The starting design was a 73-residue minibinder aimed at a TlpA disulfide reductase family protein from Lysobacter, with three helices lying against the target.

Target: MLGLSGAACAAELAGAPLTPPPVSAAPPPRTALRIGQAPPEWLGLDRNGRSLQVGQYRGRALLVAFWAGWCGQCRSELPLLAALHRGFGRERLAVVAINHAESRQDFDAFVRLNPGLDFEFVHDPGTVARHYGVRAVPQVFLIDAQGRLTHQQRGYSPEKIEALARELRGLLPSTGRRD

Starting binder: QDDDFLEKFLKFAKKYEKYGDKAFKPYNKPMDEYYEYLKNGKEDPKLLKRAEKLSEKKREKFEKKFRKFLKRR

Predicted starting complex, target first:
């Protein structure tokens, strides 16, 4: 009877304020994620209401990115993630972009106003962030083709985007080349 | 090839980050107009439509700049 408890609540919360609520005092997940382990499987619902789970991405590297529309660093990072996604190719890399602690209205507006960000977008009311131990954005996790966590980082900086891009490259087998 | 792409990507990203918010200002402006729309109590739906059109144009420019950069030697 999955999802039955949540259906009526979404409409009542739709009037939430424009600013994200603070990350509540709700406890973080039981343990921090560790490199080499399988991360939490559930990634939330896509914009069509379909469940997204890490296991769906076996055979590809998976980048899970937590973000918010009010977050300036996120807005700087996301176009670069989209460039990585397109450059390495959808056949080898999937990107799931999880909106952290914003109203549905603000989430929808961001996605509508940023059509070039070719990601699987998820509005997260807090559960996915709790499972992943995410309290602040931006934060990203890299998961290899076998479903194991290989890298995570918090924040955005030149050094961090370089580290992320190099870790991503290391997860991908060589492809044919255009030359 | 992937290594060539990575090298060009890192040069592009470093150039973009050097300019910070200024470099992304054209791509962030649709969100600014969205917040103005909300602040005006949704009295002017033309602001939202302008934000949508602006975001399409800015996205296209970003993608074109990036693709041109990837074709450089």
């Amino acid at each position: 009877m999955l999802g039955l408890s949540g259906a009526a609540c979404a409409a009542e919360l739709a009037g939430a304020p424009l600013t994200p609520p603070p990350v509540s005092a709700a406890p973080p997940p039981r343990t921090a994620l560790r490199i080499g382990q399988a991360p939490p499987e559930w990634l939330g619902l896509d914009r069509n209401g379909r469940s997204l789970q890490v296991g769906q991405y076996r055979g590809r590297a998976l980048l899970v990115a937590f973000w918010a529309g009010w977050c300036g660093q996120c807005r700087s990072e996301l176009p670069l993630l989209a460039a990585l996604h397109r450059g390495f190719g959808r056949e080898r890399l999937a990107v799931v972009a999880i909106n952290h602690a914003e109203s549905r209205q603000d989430f929808d507006a961001f996605v509508r106003l940023n059509p070039g960000l070719d990601f699987e977008f998820v509005h997260d009311p807090g559960t996915v962030a709790r499972h992943y131990g995410v309290r602040a954005v931006p934060q990203v996790f890299l998961i290899d083709a076998q479903g194991r966590l290989t890298h995570q980082q918090r924040g955005y900086s030149p050094e961090k985007i370089e580290a992320l891009a190099r870790e991503l490259r290391g997860l991908l087998p060589s492809t044919g080349r255009r030359d | 090839q992937d290594d060539d792409f990575l090298e060009k990507f890192l040069k592009f990203a470093k150039k973009y980050e050097k300019y910070g918010d200024k470099a992304f200002k054209p791509y962030n402006k649709p969100m600014d107009e969205y917040y103005e729309y909300l602040k005006n109590g949704k009295e002017d739906p033309k602001l939202l439509k302008r934000a949508e059109k602006l975001s399409e144009k800015k996205r296209e420019k970003f993608e074109k700049k990036f693709r041109k950069f990837l074709k450089r030697r």

Its first helix laid F5, L6 and F9 into a hydrophobic patch around the target's L80, L84, F88 and A165. The second reached target F110 and L113, while the third ran past L113, P79 and A83. Every structure and binding outcome here was computed, and none was measured.

According to the structural model, the first trial, Q1->D with L38->R, increased binding. L38 had only grazed the target's Q105 and D106, whereas arginine hydrogen-bonded to the former and made a salt bridge with the latter. That polar match is the likelier explanation, since D1 found no steady partner. Both changes entered the current lead.

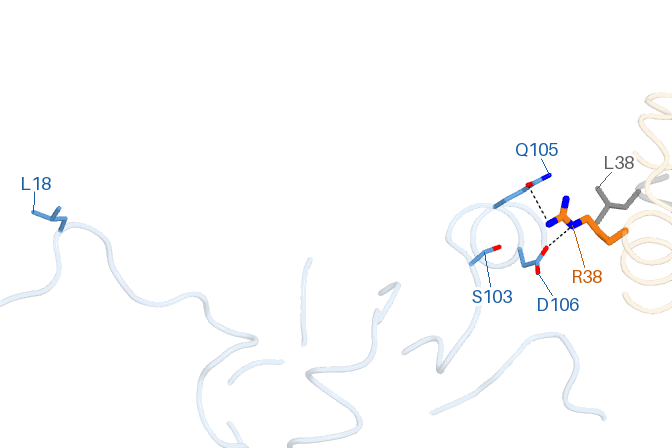
L38->R beside target Q105 and D106, with the old side chain gray, the new one orange and target residues blue. The close-ups each come from a single predicted structure, whose polar contacts are dashed; the description keeps to bonds found in a majority of the models.

A13->Q with E63->S yielded a binder predicted to grip less firmly than the current lead. Glutamine reached target L80, P158 and I161 and hydrogen-bonded to the P158 backbone, but serine gave up the salt bridge to target R86. Either that loss or a polar group in greasy surroundings could have been responsible.

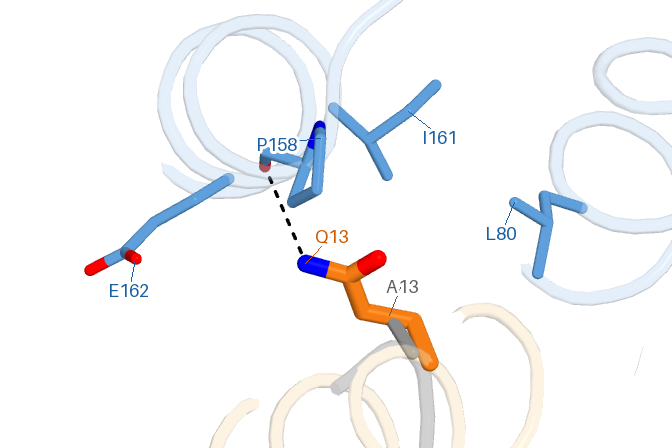
A13->Q among target L80, P158, I161 and E162.

With R38->Y and F66->M, the model suggested, the binder may well have bound less avidly. Tyrosine, lacking arginine's charge, only brushed target Q105 and D106, and methionine sat more loosely on target A83 than the phenyl ring had.

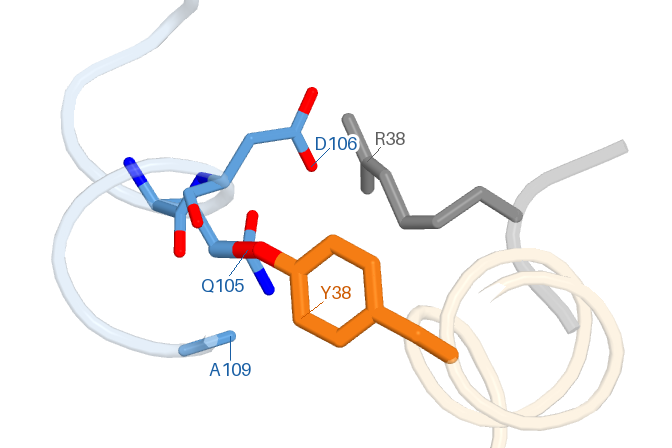
R38->Y near target Q105, D106 and A109, with the old binder laid onto the new pose.

The way I read the prediction, F9->D with S55->F was a large loss for binding. No reliable bound arrangement emerged. F9 had nestled among target L80, A83, L84, I161 and A165, where burying a carboxylate should be costly. Bulk at position 55, where serine had hydrogen-bonded to the target's L113 backbone, may also have hurt.

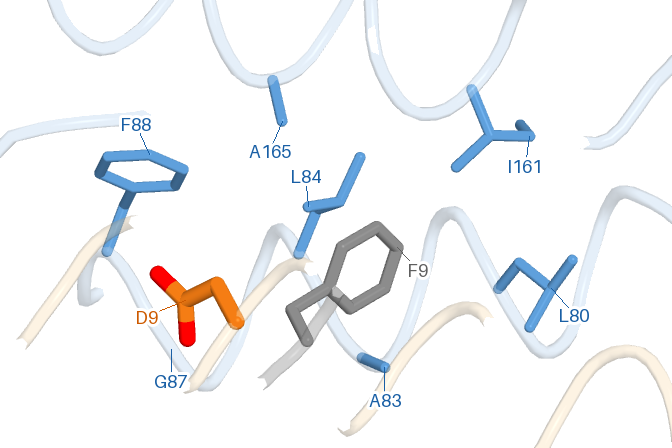
F9->D at the target patch including L80, L84, I161 and A165.

For D3->A with N28->W, the computed call was that binding stayed about flat. Tryptophan spread over target R75, P79 and F110 and hydrogen-bonded to the R75 backbone, while alanine surrendered the salt bridge to target R169. The effects may have cancelled, and neither change was kept.

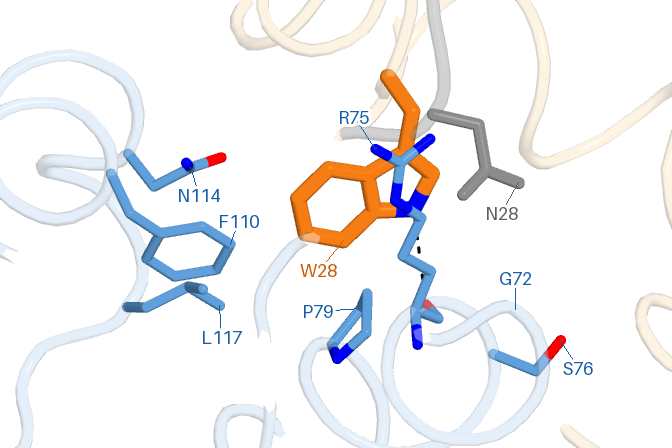
N28->W beside target R75, P79 and F110.

In the structural model, K14->R, G20->L, R59->Q and E63->D together increased binding greatly. R14 formed a salt bridge with target E162 and L20 rested on target S76, both from previously idle positions. Leucine also generally suits a helix better than glycine. D63 preserved the bridge to target R86, while Q59 largely withdrew from target P115 and G116. No single change can take the credit, and all four joined the current lead.

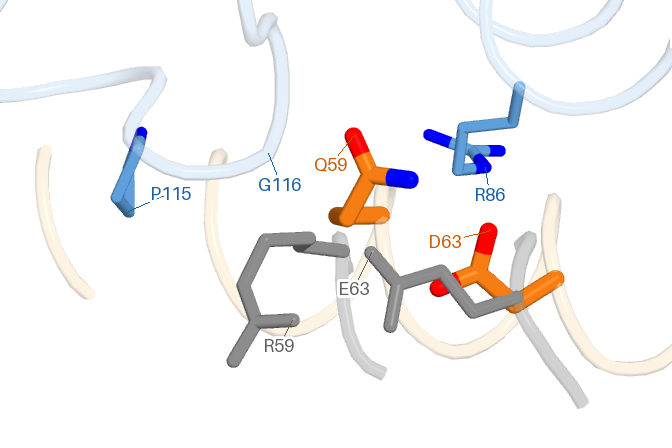
R59->Q and E63->D near target R86, P115 and G116.

N28->R alone gave a binder expected to hold the target less firmly. Both side chains merely skimmed target R75, so the contacts don't explain the drop, though repulsion between arginines is possible.

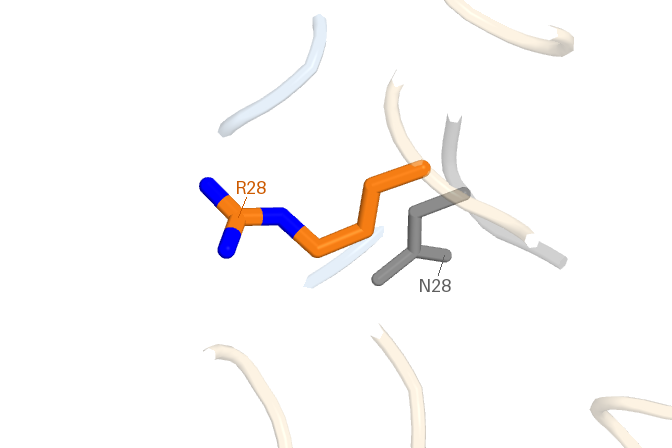
N28->R, with no target residue close enough to be drawn.

With Y35->F, the binder was predicted to bind more avidly. Tyrosine had lain against target G69, W70 and R75. Without the hydroxyl, the ring kept G69 and settled onto A109 and F110, suggesting that this spot prefers a purely nonpolar ring. Binder M31 and D32 also picked up packing against target R75. This became the current lead.

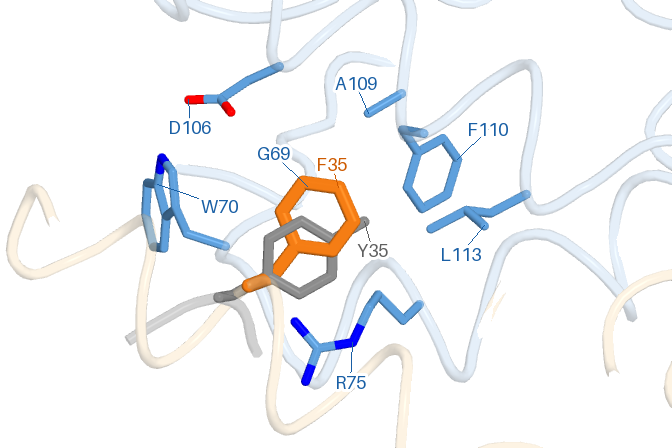
Y35->F among target G69, W70, R75, A109 and F110.

As I see the modelled result, Y16->M was a heavy loss for binding. Tyrosine had covered target S76 and L80 and hydrogen-bonded to the S76 backbone, while methionine hardly reached L80. Here a ring with a hydroxyl seemed to earn its place.

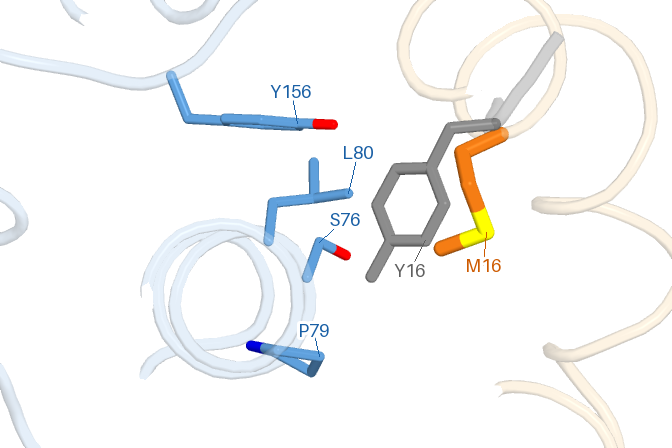
Y16->M beside target S76, P79, L80 and Y156.

The prediction for A13->M, S55->I, K58->T and F66->V was binding sharply down. Threonine lost lysine's hydrogen bonds to target N114 and the L113 backbone, valine fell short of target A83, and isoleucine held target L113 but not P115. M13 gained contact with target L80 as binder F9 and F12 lost theirs, which hints at crowding.

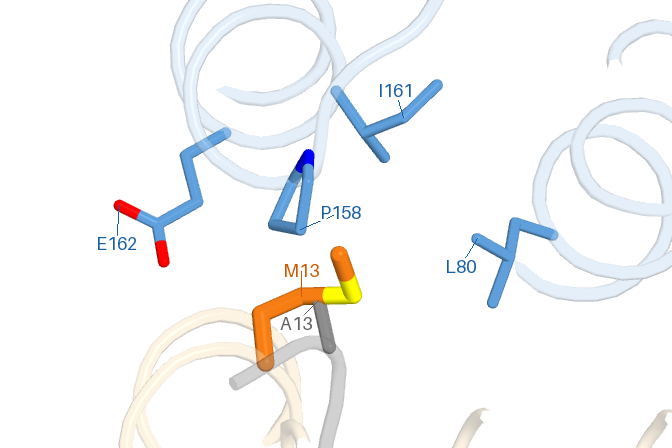
A13->M among target L80, P158, I161 and E162.

According to the model, F5->L, D32->E, L48->E and E52->Q decreased binding substantially. The smaller L5 no longer reached target L84, and E32 kept its salt bridge to target R75 but lost the packing. E48 took over the bridge to target R112 from position 52, yet neither position now rested on target L113. Thinner hydrophobic contact was a plausible cause.

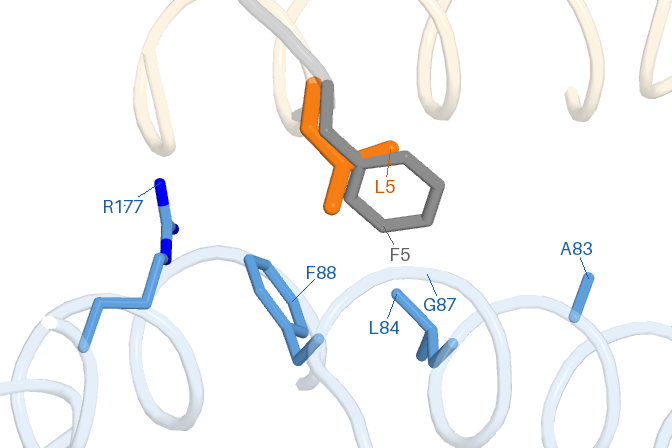
F5->L facing target L84, G87 and F88.

L6->W, F35->Y, E43->D and F62->L produced a far weaker predicted grip than the current lead's. The binder shifted, with tryptophan reaching target L84 and F88 and binder D2 losing its bridge to target R92. Y35 left target A109 and F110, consistent with the earlier preference for phenylalanine, and L62 lost its hold on target P79 and A83. Position 43 stayed peripheral.

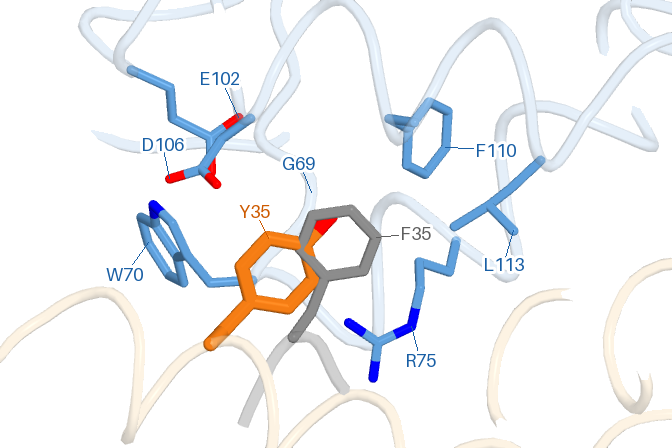
F35->Y near target G69, W70, D106 and F110.

With A13->V and E52->K, modelling suggested a less avid binder. Valine added packing on target P158 and I161. Lysine still touched target L113, but it replaced the salt-bridge partner of target R112 with a like charge.

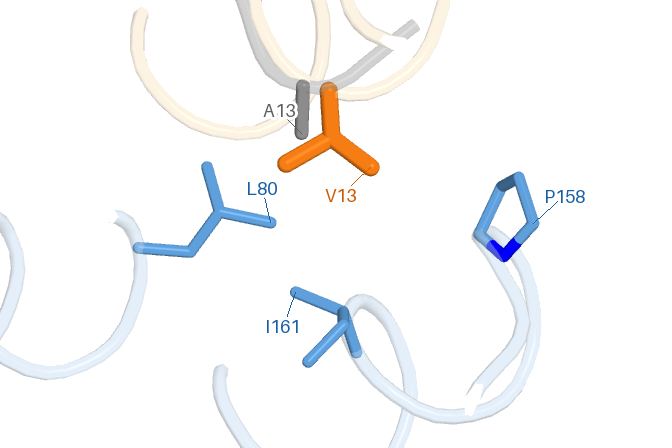
A13->V near target L80, P158 and I161.

I read the prediction for D2->E, D3->S, M31->V and E52->K as a loss for binding. E2 bridged to both R92 and R169 on the target but left F88, and S3 gave up its own bridge to R169. The shorter V31 missed target L113, and K52 again broke the pairing with target R112.

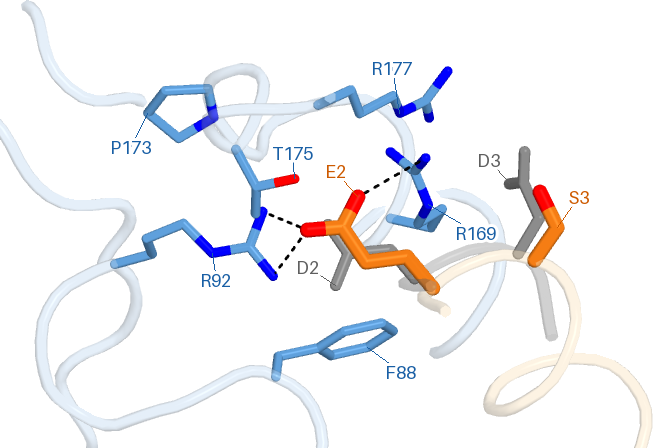
D2->E and D3->S near target F88, R92 and R169.

For A13->V with E60->K, computed binding was steeply down. Valine touched target L80, P158 and I161, and position 60 had no lasting contact in either form. Some packing slipped at binder D32, F35 and A51, but the contacts offered no clear reason for so large a fall.

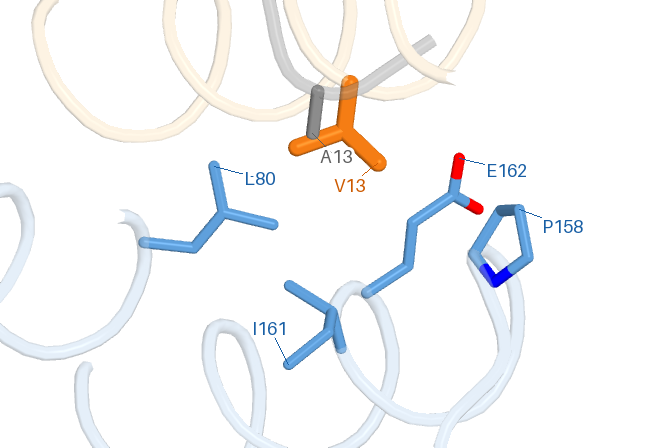
A13->V beside target L80, P158, I161 and E162.

The structural model had F5->M, L6->E, M31->D and L48->V decreasing binding severely, with no trustworthy placement on the target. F5 and L6 had covered the patch around target F88 and A165, while M31 and L48 had leaned on target L113. Putting charges into both hydrophobic areas while trimming their other contacts was probably too much.

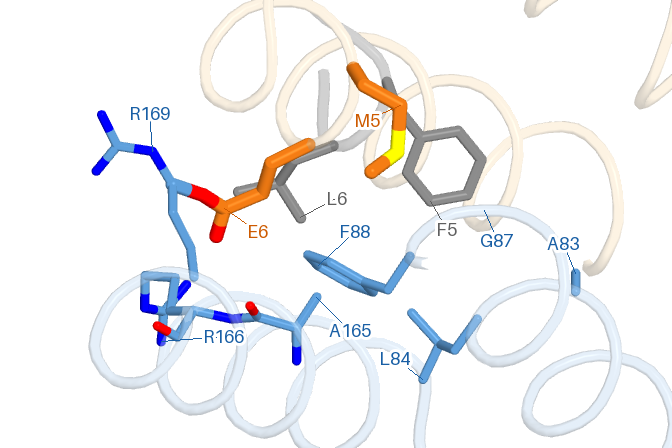
F5->M and L6->E near target L84, F88, A165 and R169.

A13->V alone yielded a binder predicted to grip about as firmly as the current lead, and it was not kept. Valine's extra packing on target L80, P158 and I161 brought no evident benefit. This points to E52->K and E60->K as the likely liabilities in the earlier pairs, perhaps because both added positive charge near an arginine-rich target surface.

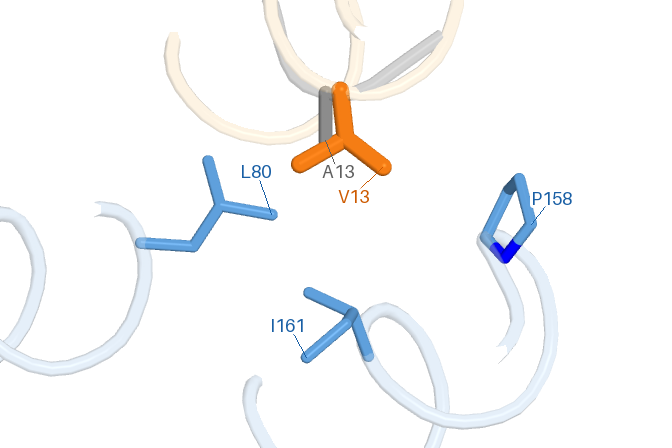
A13->V against target L80, P158 and I161.

The best design overall carried Q1->D, K14->R, G20->L, Y35->F, L38->R, R59->Q and E63->D. It was predicted to bind far better than the start, with a confidently modelled interface.

Final binder: DDDDFLEKFLKFARKYEKYLDKAFKPYNKPMDEYFEYRKNGKEDPKLLKRAEKLSEKKQEKFDKKFRKFLKRR

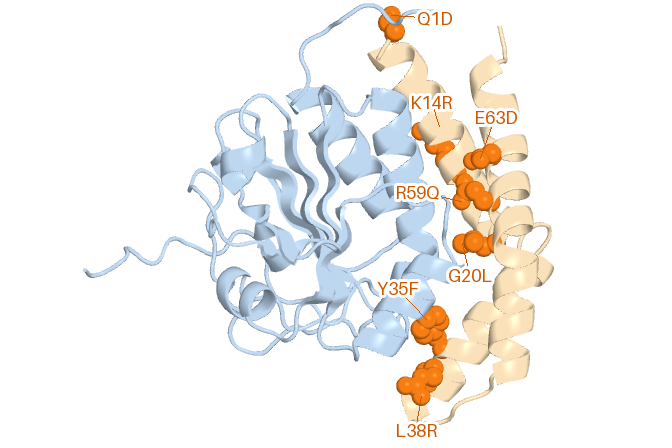
The whole final complex, with the target pale blue, the binder pale orange and side chains that differ from the start as orange spheres.

For this target, the predictions favor a hydrophobic center: binder F5, L6 and F9 on the patch around target L84 and A165, F62 and F66 over target A83, and M31 and L48 on target L113. The clearest single-change evidence supports tyrosine at binder position 16, able to hydrogen-bond to the target backbone, and phenylalanine at 35, against target A109 and F110. Alanine or valine suffices at 13.

Around that center, the predictions favor matched polar partners, though these were tested only in combination. Acids at binder positions 2, 32, 52 and 63 meet target R92, R75, R112 and R86, arginines at 14 and 38 meet target E162 and D106, and binder K58 hydrogen-bonds to target N114. They argue against putting charges in the hydrophobic patches, shrinking the aromatic anchors, or adding positive charge at binder positions 28, 52 and 60.